Target, a DUF4352 domain-containing protein from a Sphingobacteriaceae bacterium: MIPDSVTFSNHKVVLSIKNIKAKDVFNQPENDTSIEITYNLEVTNNDTINGKYIFINPKNFRLVLDNHHKLTHAFYNASGADPQSTTTSVGNIFNLPAKTKPVALDLFFADSVARVKINFK

Starting design, a 91-residue minibinder: MSERIKEMYKASKELFEKLKKTKKELGSSFKVIEHNFKIYEHQLDSDNPDDALETFINASKKYGKKYLPKHPDKLSGLLKMAEEIDKKLNQ

Predicted structure:
Amino acid sequence: MIPDSVTFSNHKVVLSIKNIKAKDVFNQPENDTSIEITYNLEVTNNDTINGKYIFINPKNFRLVLDNHHKLTHAFYNASGADPQSTTTSVGNIFNLPAKTKPVALDLFFADSVARVKINFK
Amino acid sequence: MSERIKEMYKASKELFEKLKKTKKELGSSFKVIEHNFKIYEHQLDSDNPDDALETFINASKKYGKKYLPKHPDKLSGLLKMAEEIDKKLNQ
């Protein structure tokens, strides 16, 4: 079962995918449709008030498709949070080939990987 | 902090200050650029400041290109500055 959020560093770091949206993009002259996926990344730093800032570069995140291929971002933002805070970076983008569906996102932090389920609302 | 990191920060700060003067032309996209720049500033003392610099430059290029057709006088020079920093980042 794939969770809705993931934790790293003994639960000091929580990553959540928020406001995920899909938009069909019609490609000319190929007469084909690709899919733009946008999402916001929410970072929660649960370290103590004297803890360290957490930096997240989502460059290495991978979107898992129903055909088992994994995609890199078309565009991504840095994220980060001070101890005892939550921050959100907006407008991270994947571009999917026509006739594919996203199923999960692999998130990376501190040499660890965890998989988050993609849930459209 | 190394001399290379200082030079990259000086160039990036100059770009950011000029982008700030075009805030009206960039609209809400400026908030994305600003977000990435502030994280870059936070990462100057980290093991790899270039990771955060990359996201600031990519955001500047993306939104500079997006609004360039409407505001070429204000944005063309800024896009060239971003491209020069990007070259140095990839060397």

The binder's helices 2 and 3 lie against target strands and loops. The site offers aromatic surfaces (Y53, F55, F75, Y76), polar side chains (K59, N77, S89) and accessible backbone at A78. All structures here are predictions, and every judgment of binding is computed from them, not measured. Each round modifies the best design so far, called the template.

## Round 1

Q43->L replaces a helix 2 glutamine that rests on target F55. The variant is predicted to bind far more weakly. It has no reliable pose, so contacts cannot explain the drop.

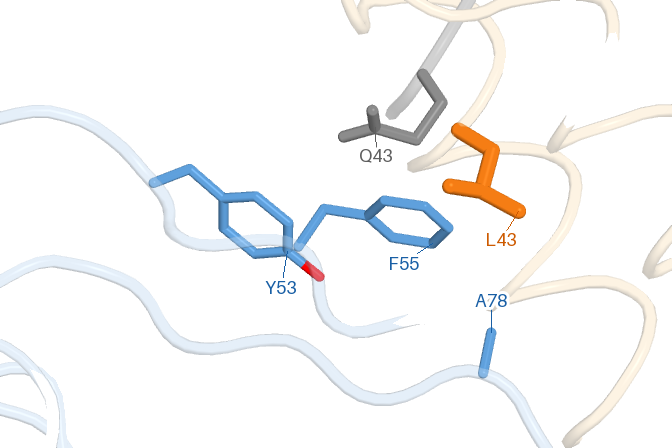
Q43->L overlaid on the template's pose near target Y53, F55 and A78, with the old side chain gray, the new one orange and target residues blue. These views use one predicted model apiece and draw its polar contacts as dashes; the description keeps to bonds found in a majority of the models.

## Round 2

In H35->T + A59->V, the original histidine touches target S89 and hydrogen-bonds to the A78 backbone, while the alanine meets target F75. The pair ranks far lower and cannot be placed with confidence. Both new residues are beta-branched, which may suit these helices poorly.

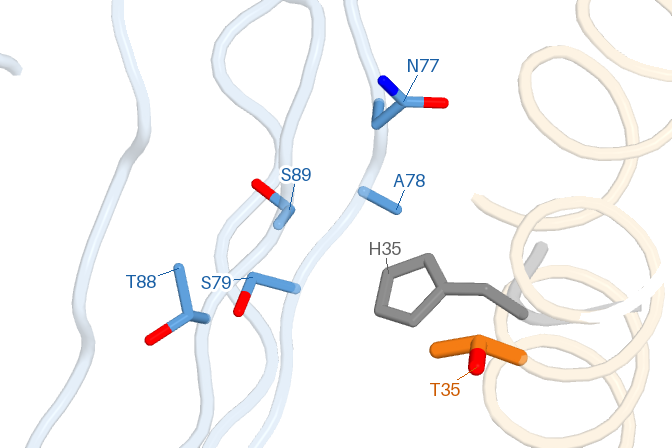
H35->T beside target A78, T88 and S89.

## Round 3

N36->L + E54->D alters two polar contacts: binder N36 hydrogen-bonds to target N77 and the A78 backbone, and binder E54 to target Y76 while salt-bridging K59. The change is expected to reduce affinity sharply. No dependable pose emerges. Leucine's side chain cannot hydrogen-bond and aspartate has less reach, so either could be responsible.

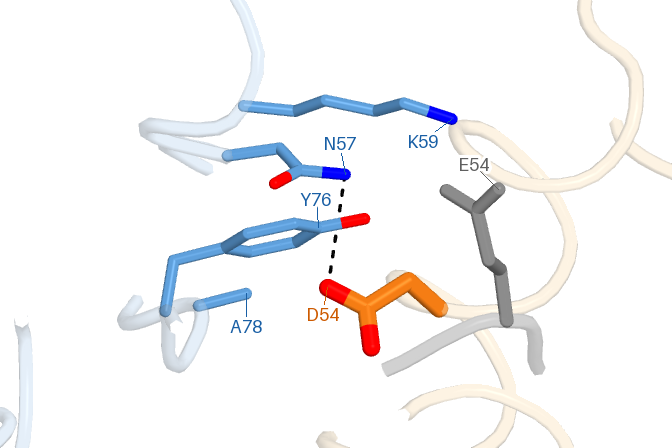
E54->D near target N57, K59 and Y76.

## Round 4

K62->I changes a helix 3 lysine lying against target F75. A much weaker binder is expected. Isoleucine still meets F75, and binder E54 and T55 gain contact with target N57, but H35 and N36 lose packing against target S89 and N77. These mixed shifts do not clearly explain the drop.

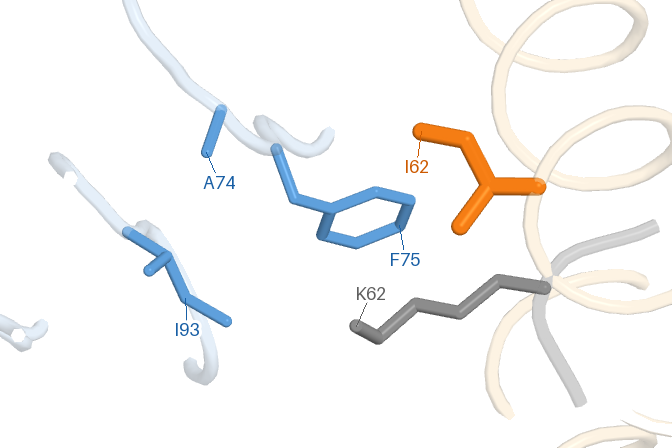
K62->I with target A74, F75 and I93.

## Round 5

H42->R replaces a helix 2 histidine touching target Y53. This design is predicted to bind more tightly and becomes the template. Arginine keeps the Y53 contact and adds a salt bridge to target D82, probably because it is long enough to lie along the ring and still reach the carboxylate.

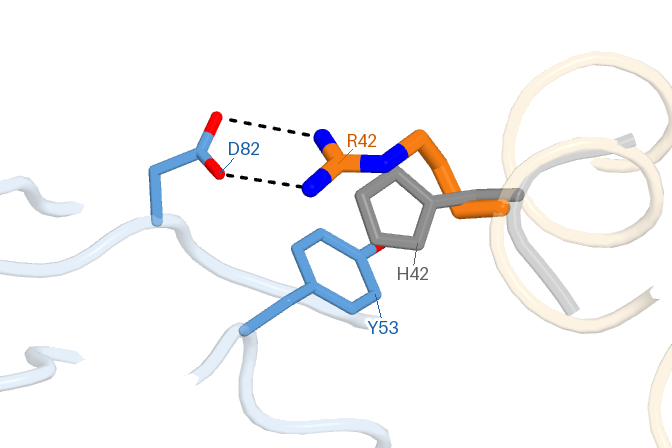
H42->R with target Y53 and D82.

## Round 6

A52->E swaps out a helix 3 alanine that sits against target F55. It ranks far below the template. The pose is uncertain, but a larger, charged side chain plausibly fits badly against that nonpolar ring.

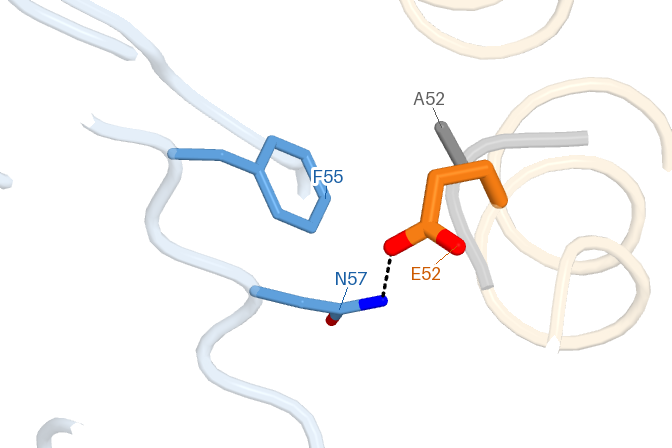
A52->E near target F55 and N57.

## Round 7

E54->R + A59->E changes the glutamate that engages target K59 and Y76, and the alanine on target F75. Much weaker binding is predicted, with no trustworthy placement. Arginine may repel target K59, and glutamate may be costly to bury beside F75.

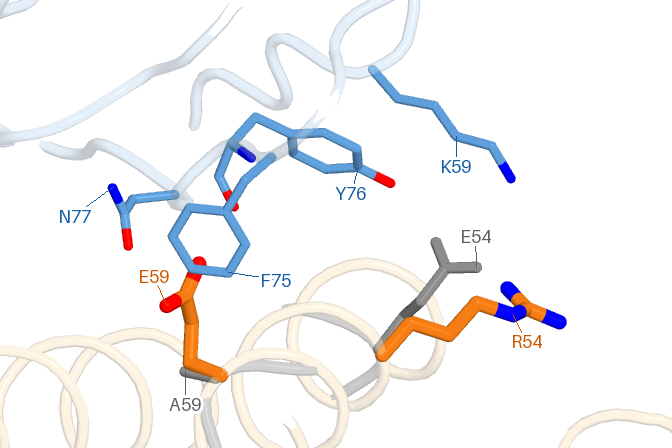
E54->R + A59->E overlaid on the template's pose near target K59, F75, Y76 and N77.

## Round 8

H35->Y + N36->H replaces neighbors that both hydrogen-bond to the target's A78 backbone and touch S89 and N77, respectively. The pair is expected to reduce affinity greatly. The complex is unresolved; bulkier rings may be unable to reproduce those close polar contacts.

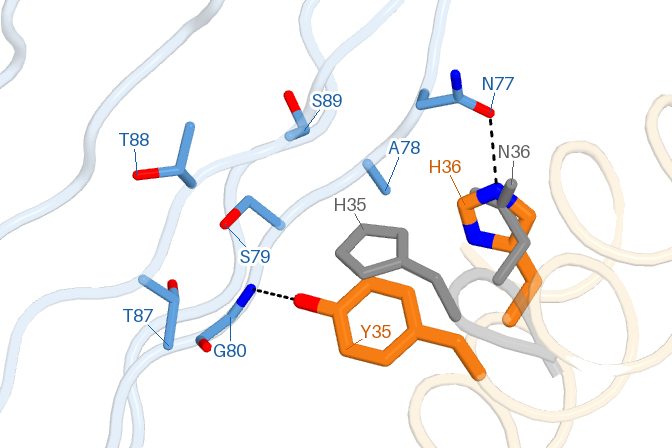
H35->Y + N36->H facing target N77, A78 and S89.

## Round 9

H35->Q + N48->H changes the histidine at target A78 and S89, plus a loop residue with no consistent target contact. The variant ranks higher, and both substitutions carry forward.

Binder Q35 hydrogen-bonds to the target's T88 backbone, and binder Y63 now touches target F75 and bonds to N77, although N36 and A59 lose some packing. H48 still makes no lasting contact, so the flexible amide of Q35 is the likelier cause, though it is not tested alone.

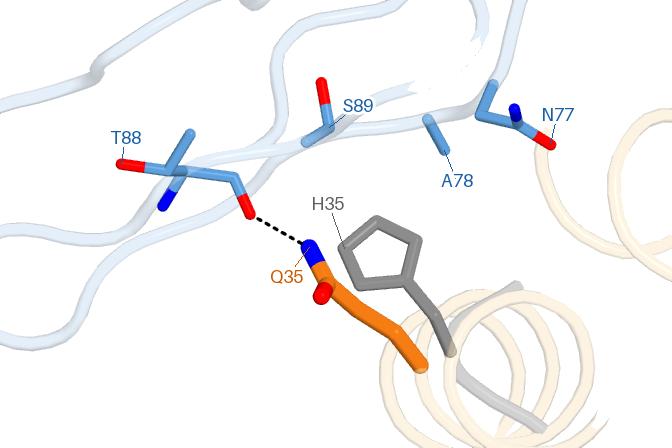
H35->Q near target A78, T88 and S89.

## Round 10

In Q32's position the template has a valine that only grazes target N77 and V90, while its T55 rests on target Y76 and A78; the substitutions are V32->Q + T55->I. Together they are expected to enhance affinity, and both enter the template.

Q32 lies against target N77, S89 and V90 and hydrogen-bonds to the V90 backbone. I55 spreads across target F55, Y76, N77 and A78. Binder Q35 gains a bond to the A78 backbone, N36 and A59 recover their packing, and D51 draws away from target F55. Fuller nonpolar packing and added hydrogen bonds could both contribute.

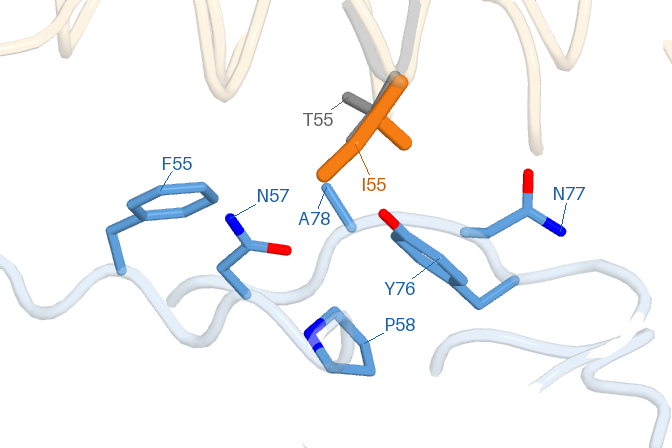
T55->I among target F55, Y76, N77 and A78.

## Round 11

Q32->S + R42->Y replaces the glutamine spanning target N77, S89 and V90 and the arginine at target Y53 and D82. The result is expected to be a weaker binder. Serine bonds only to N77, tyrosine keeps Y53 without the salt bridge, and binder Q35 and Y63 lose bonds to target T88 and N77. The missing charge pair is one plausible cause.

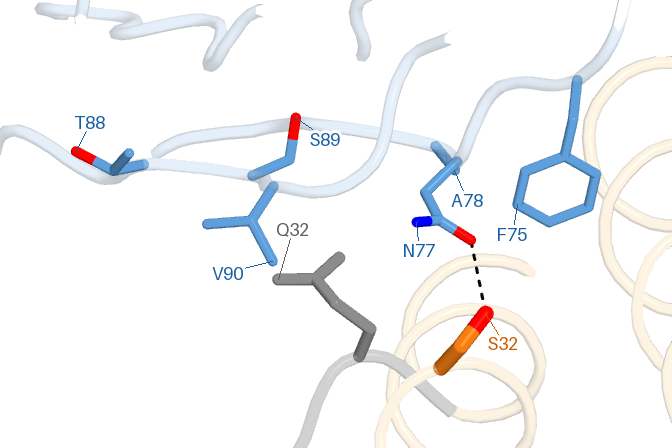
Q32->S beside target N77, S89 and V90.

## Round 12

I39->V + D51->E shortens a residue touching target F55, A78 and S79 and lengthens one that skims target F55 and N57. Predicted affinity is about unchanged, and the template stays. Valine loses S79, while E51 hydrogen-bonds to N57, which binder I55 also reaches. Loss and gain may cancel.

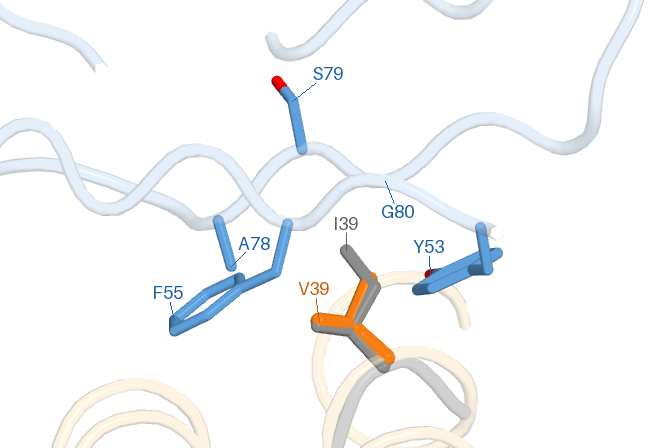
I39->V with target F55, A78 and S79.

## Round 13

A59->L enlarges the alanine facing target F75. This variant is predicted to bind far more weakly. Leucine still touches F75, but binder Q32 loses its packing with target N77 and S89 and its bond to V90. The extra bulk may push the binder out of its close fit.

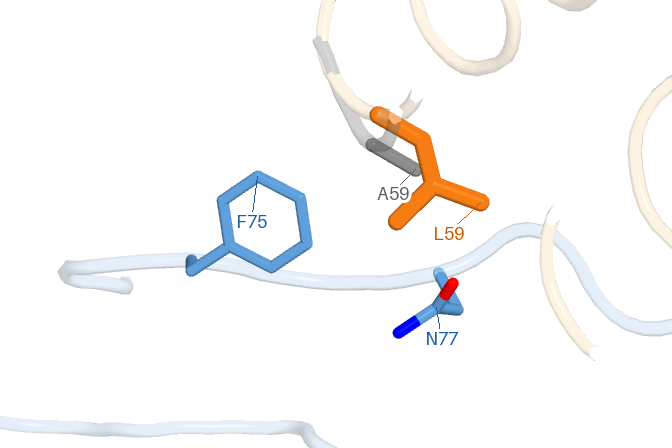
A59->L beside target F75 and N77.

## Round 14

K62->W replaces the lysine on target F75. It ranks level with the template and is not kept. Tryptophan covers F75 and extends to target I93, and binder I55 meets target N57, but the added contact apparently brings little benefit.

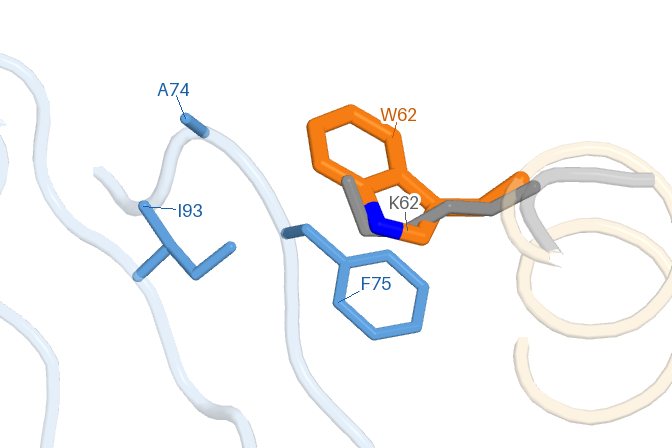
K62->W with target A74, F75 and I93.

## Round 15

Q32->V + K62->Y changes the glutamine at target N77, S89 and V90 and the lysine at target F75. Little change in affinity is expected, so the template holds. Tyrosine keeps F75, valine touches only N77, and binder Q35 loses its bond to target A78. Tolerance of this reversion suggests that I55 supplies much of the gain in round 10, unless tyrosine compensates here.

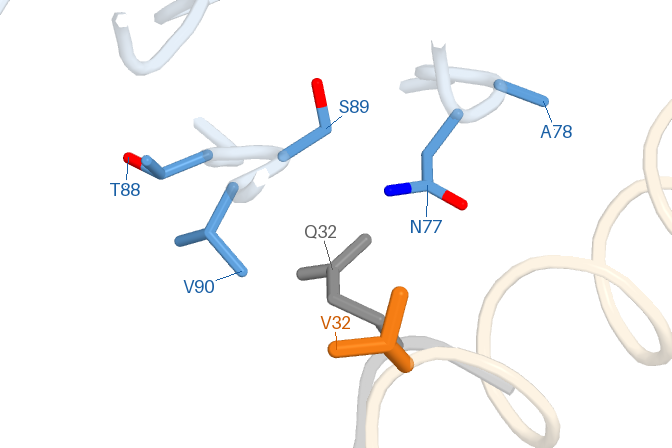
Q32->V near target N77, S89 and V90.

## Round 16

Q43->L + K62->Y alters residues resting on target F55 and F75, respectively. The pair ranks about the same and is set aside. Leucine touches target Y53 and F55 and tyrosine retains F75, while binder I39 and D51 gain contacts and Q32, Q35 and N36 lose some. The contrast with round 1 suggests that leucine's cost depends on the surrounding sequence.

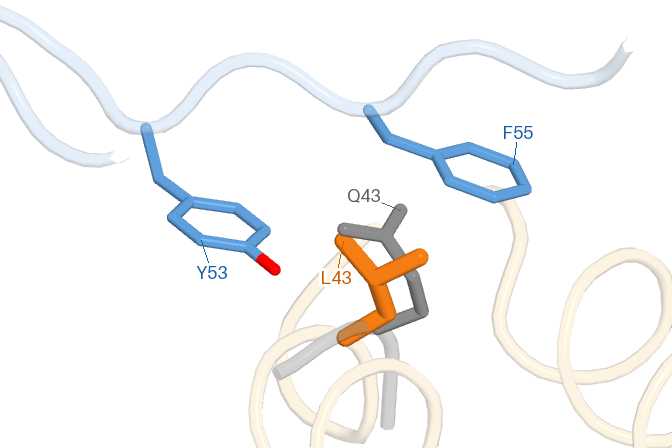
Q43->L with target Y53 and F55.

## Round 17

K62->Y alone replaces the lysine against target F75. Predicted binding is essentially unchanged, as is the choice of template. Tyrosine keeps F75, and binder Q32 loses contact with target S89. This argues against tyrosine masking a large penalty in rounds 15 and 16.

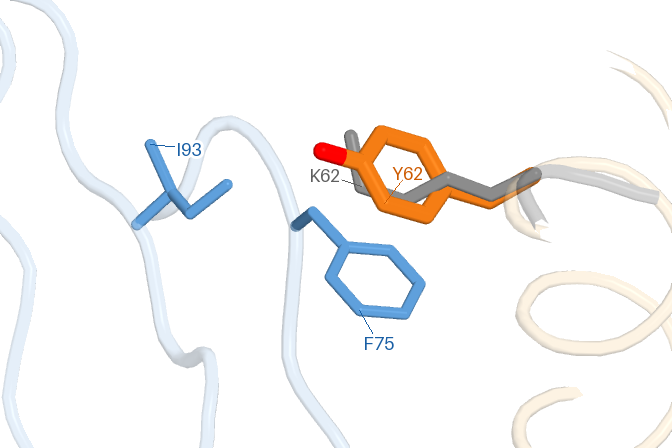
K62->Y beside target F75 and I93.

## Round 18

Q32->V + A52->Y changes the glutamine at target N77, S89 and V90 and the alanine on target F55. The design ranks far lower and has no credible pose. Since valine is tolerated in round 15, crowding of F55 by tyrosine is the likelier cause.

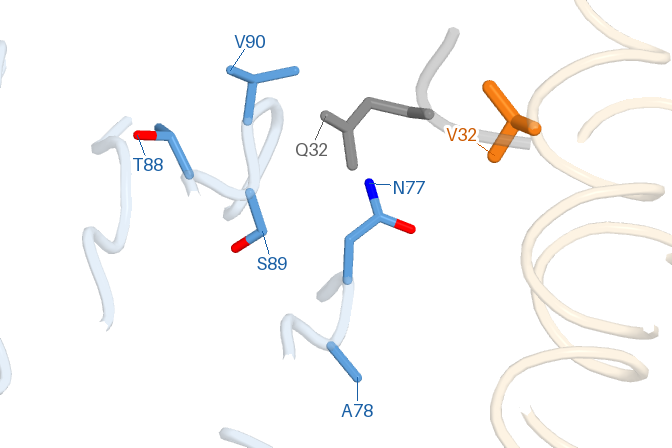
Q32->V facing target N77, S89 and V90.

## What this target favors

The best design is the round 10 template, carrying V32->Q + H35->Q + H42->R + N48->H + T55->I. It ranks far higher than the start, and its interface is predicted with confidence.

Final sequence: MSERIKEMYKASKELFEKLKKTKKELGSSFKQIEQNFKIYERQLDSDHPDDALEIFINASKKYGKKYLPKHPDKLSGLLKMAEEIDKKLNQ

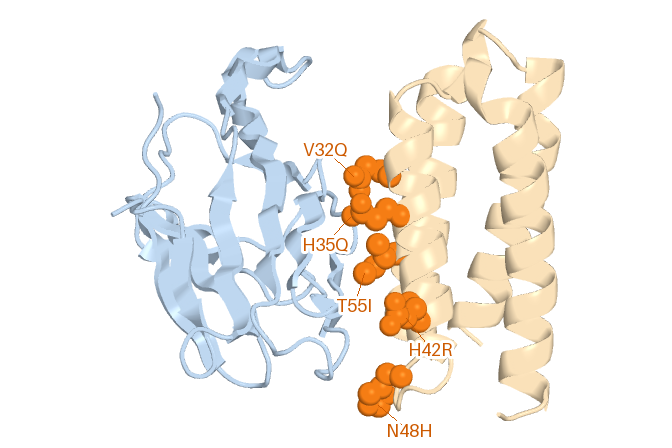
The final complex, with the target pale blue, the binder pale orange and side chains that differ from the start as orange spheres.

On helix 2, the predictions favor amides at binder positions 35 and 36 that hydrogen-bond to target N77 and the A78 and T88 backbone, an aliphatic residue at 39, and arginine at 42 to span target Y53 and D82. Glutamine at 32 adds contacts, although valine appears to serve about as well.

On helix 3, they favor isoleucine at 55 against target F55 and Y76 through A78, tyrosine at 63 by target F75 and N77, and alanine at 52 and 59, close to the target's aromatic rings. Every variant enlarging either alanine ranks far lower. So do those replacing binder N36 or E54, but only paired substitutions test these, and E54 is not among the final contacts.

Binder position 62 accepts lysine, tyrosine or tryptophan. Isoleucine there is predicted to be costly in the starting design, as is leucine at 43, which the improved template tolerates. Overall, the predictions favor a close fit with well-placed polar partners, and argue against adding bulk or charge where the binder already sits tight against target F55 and F75.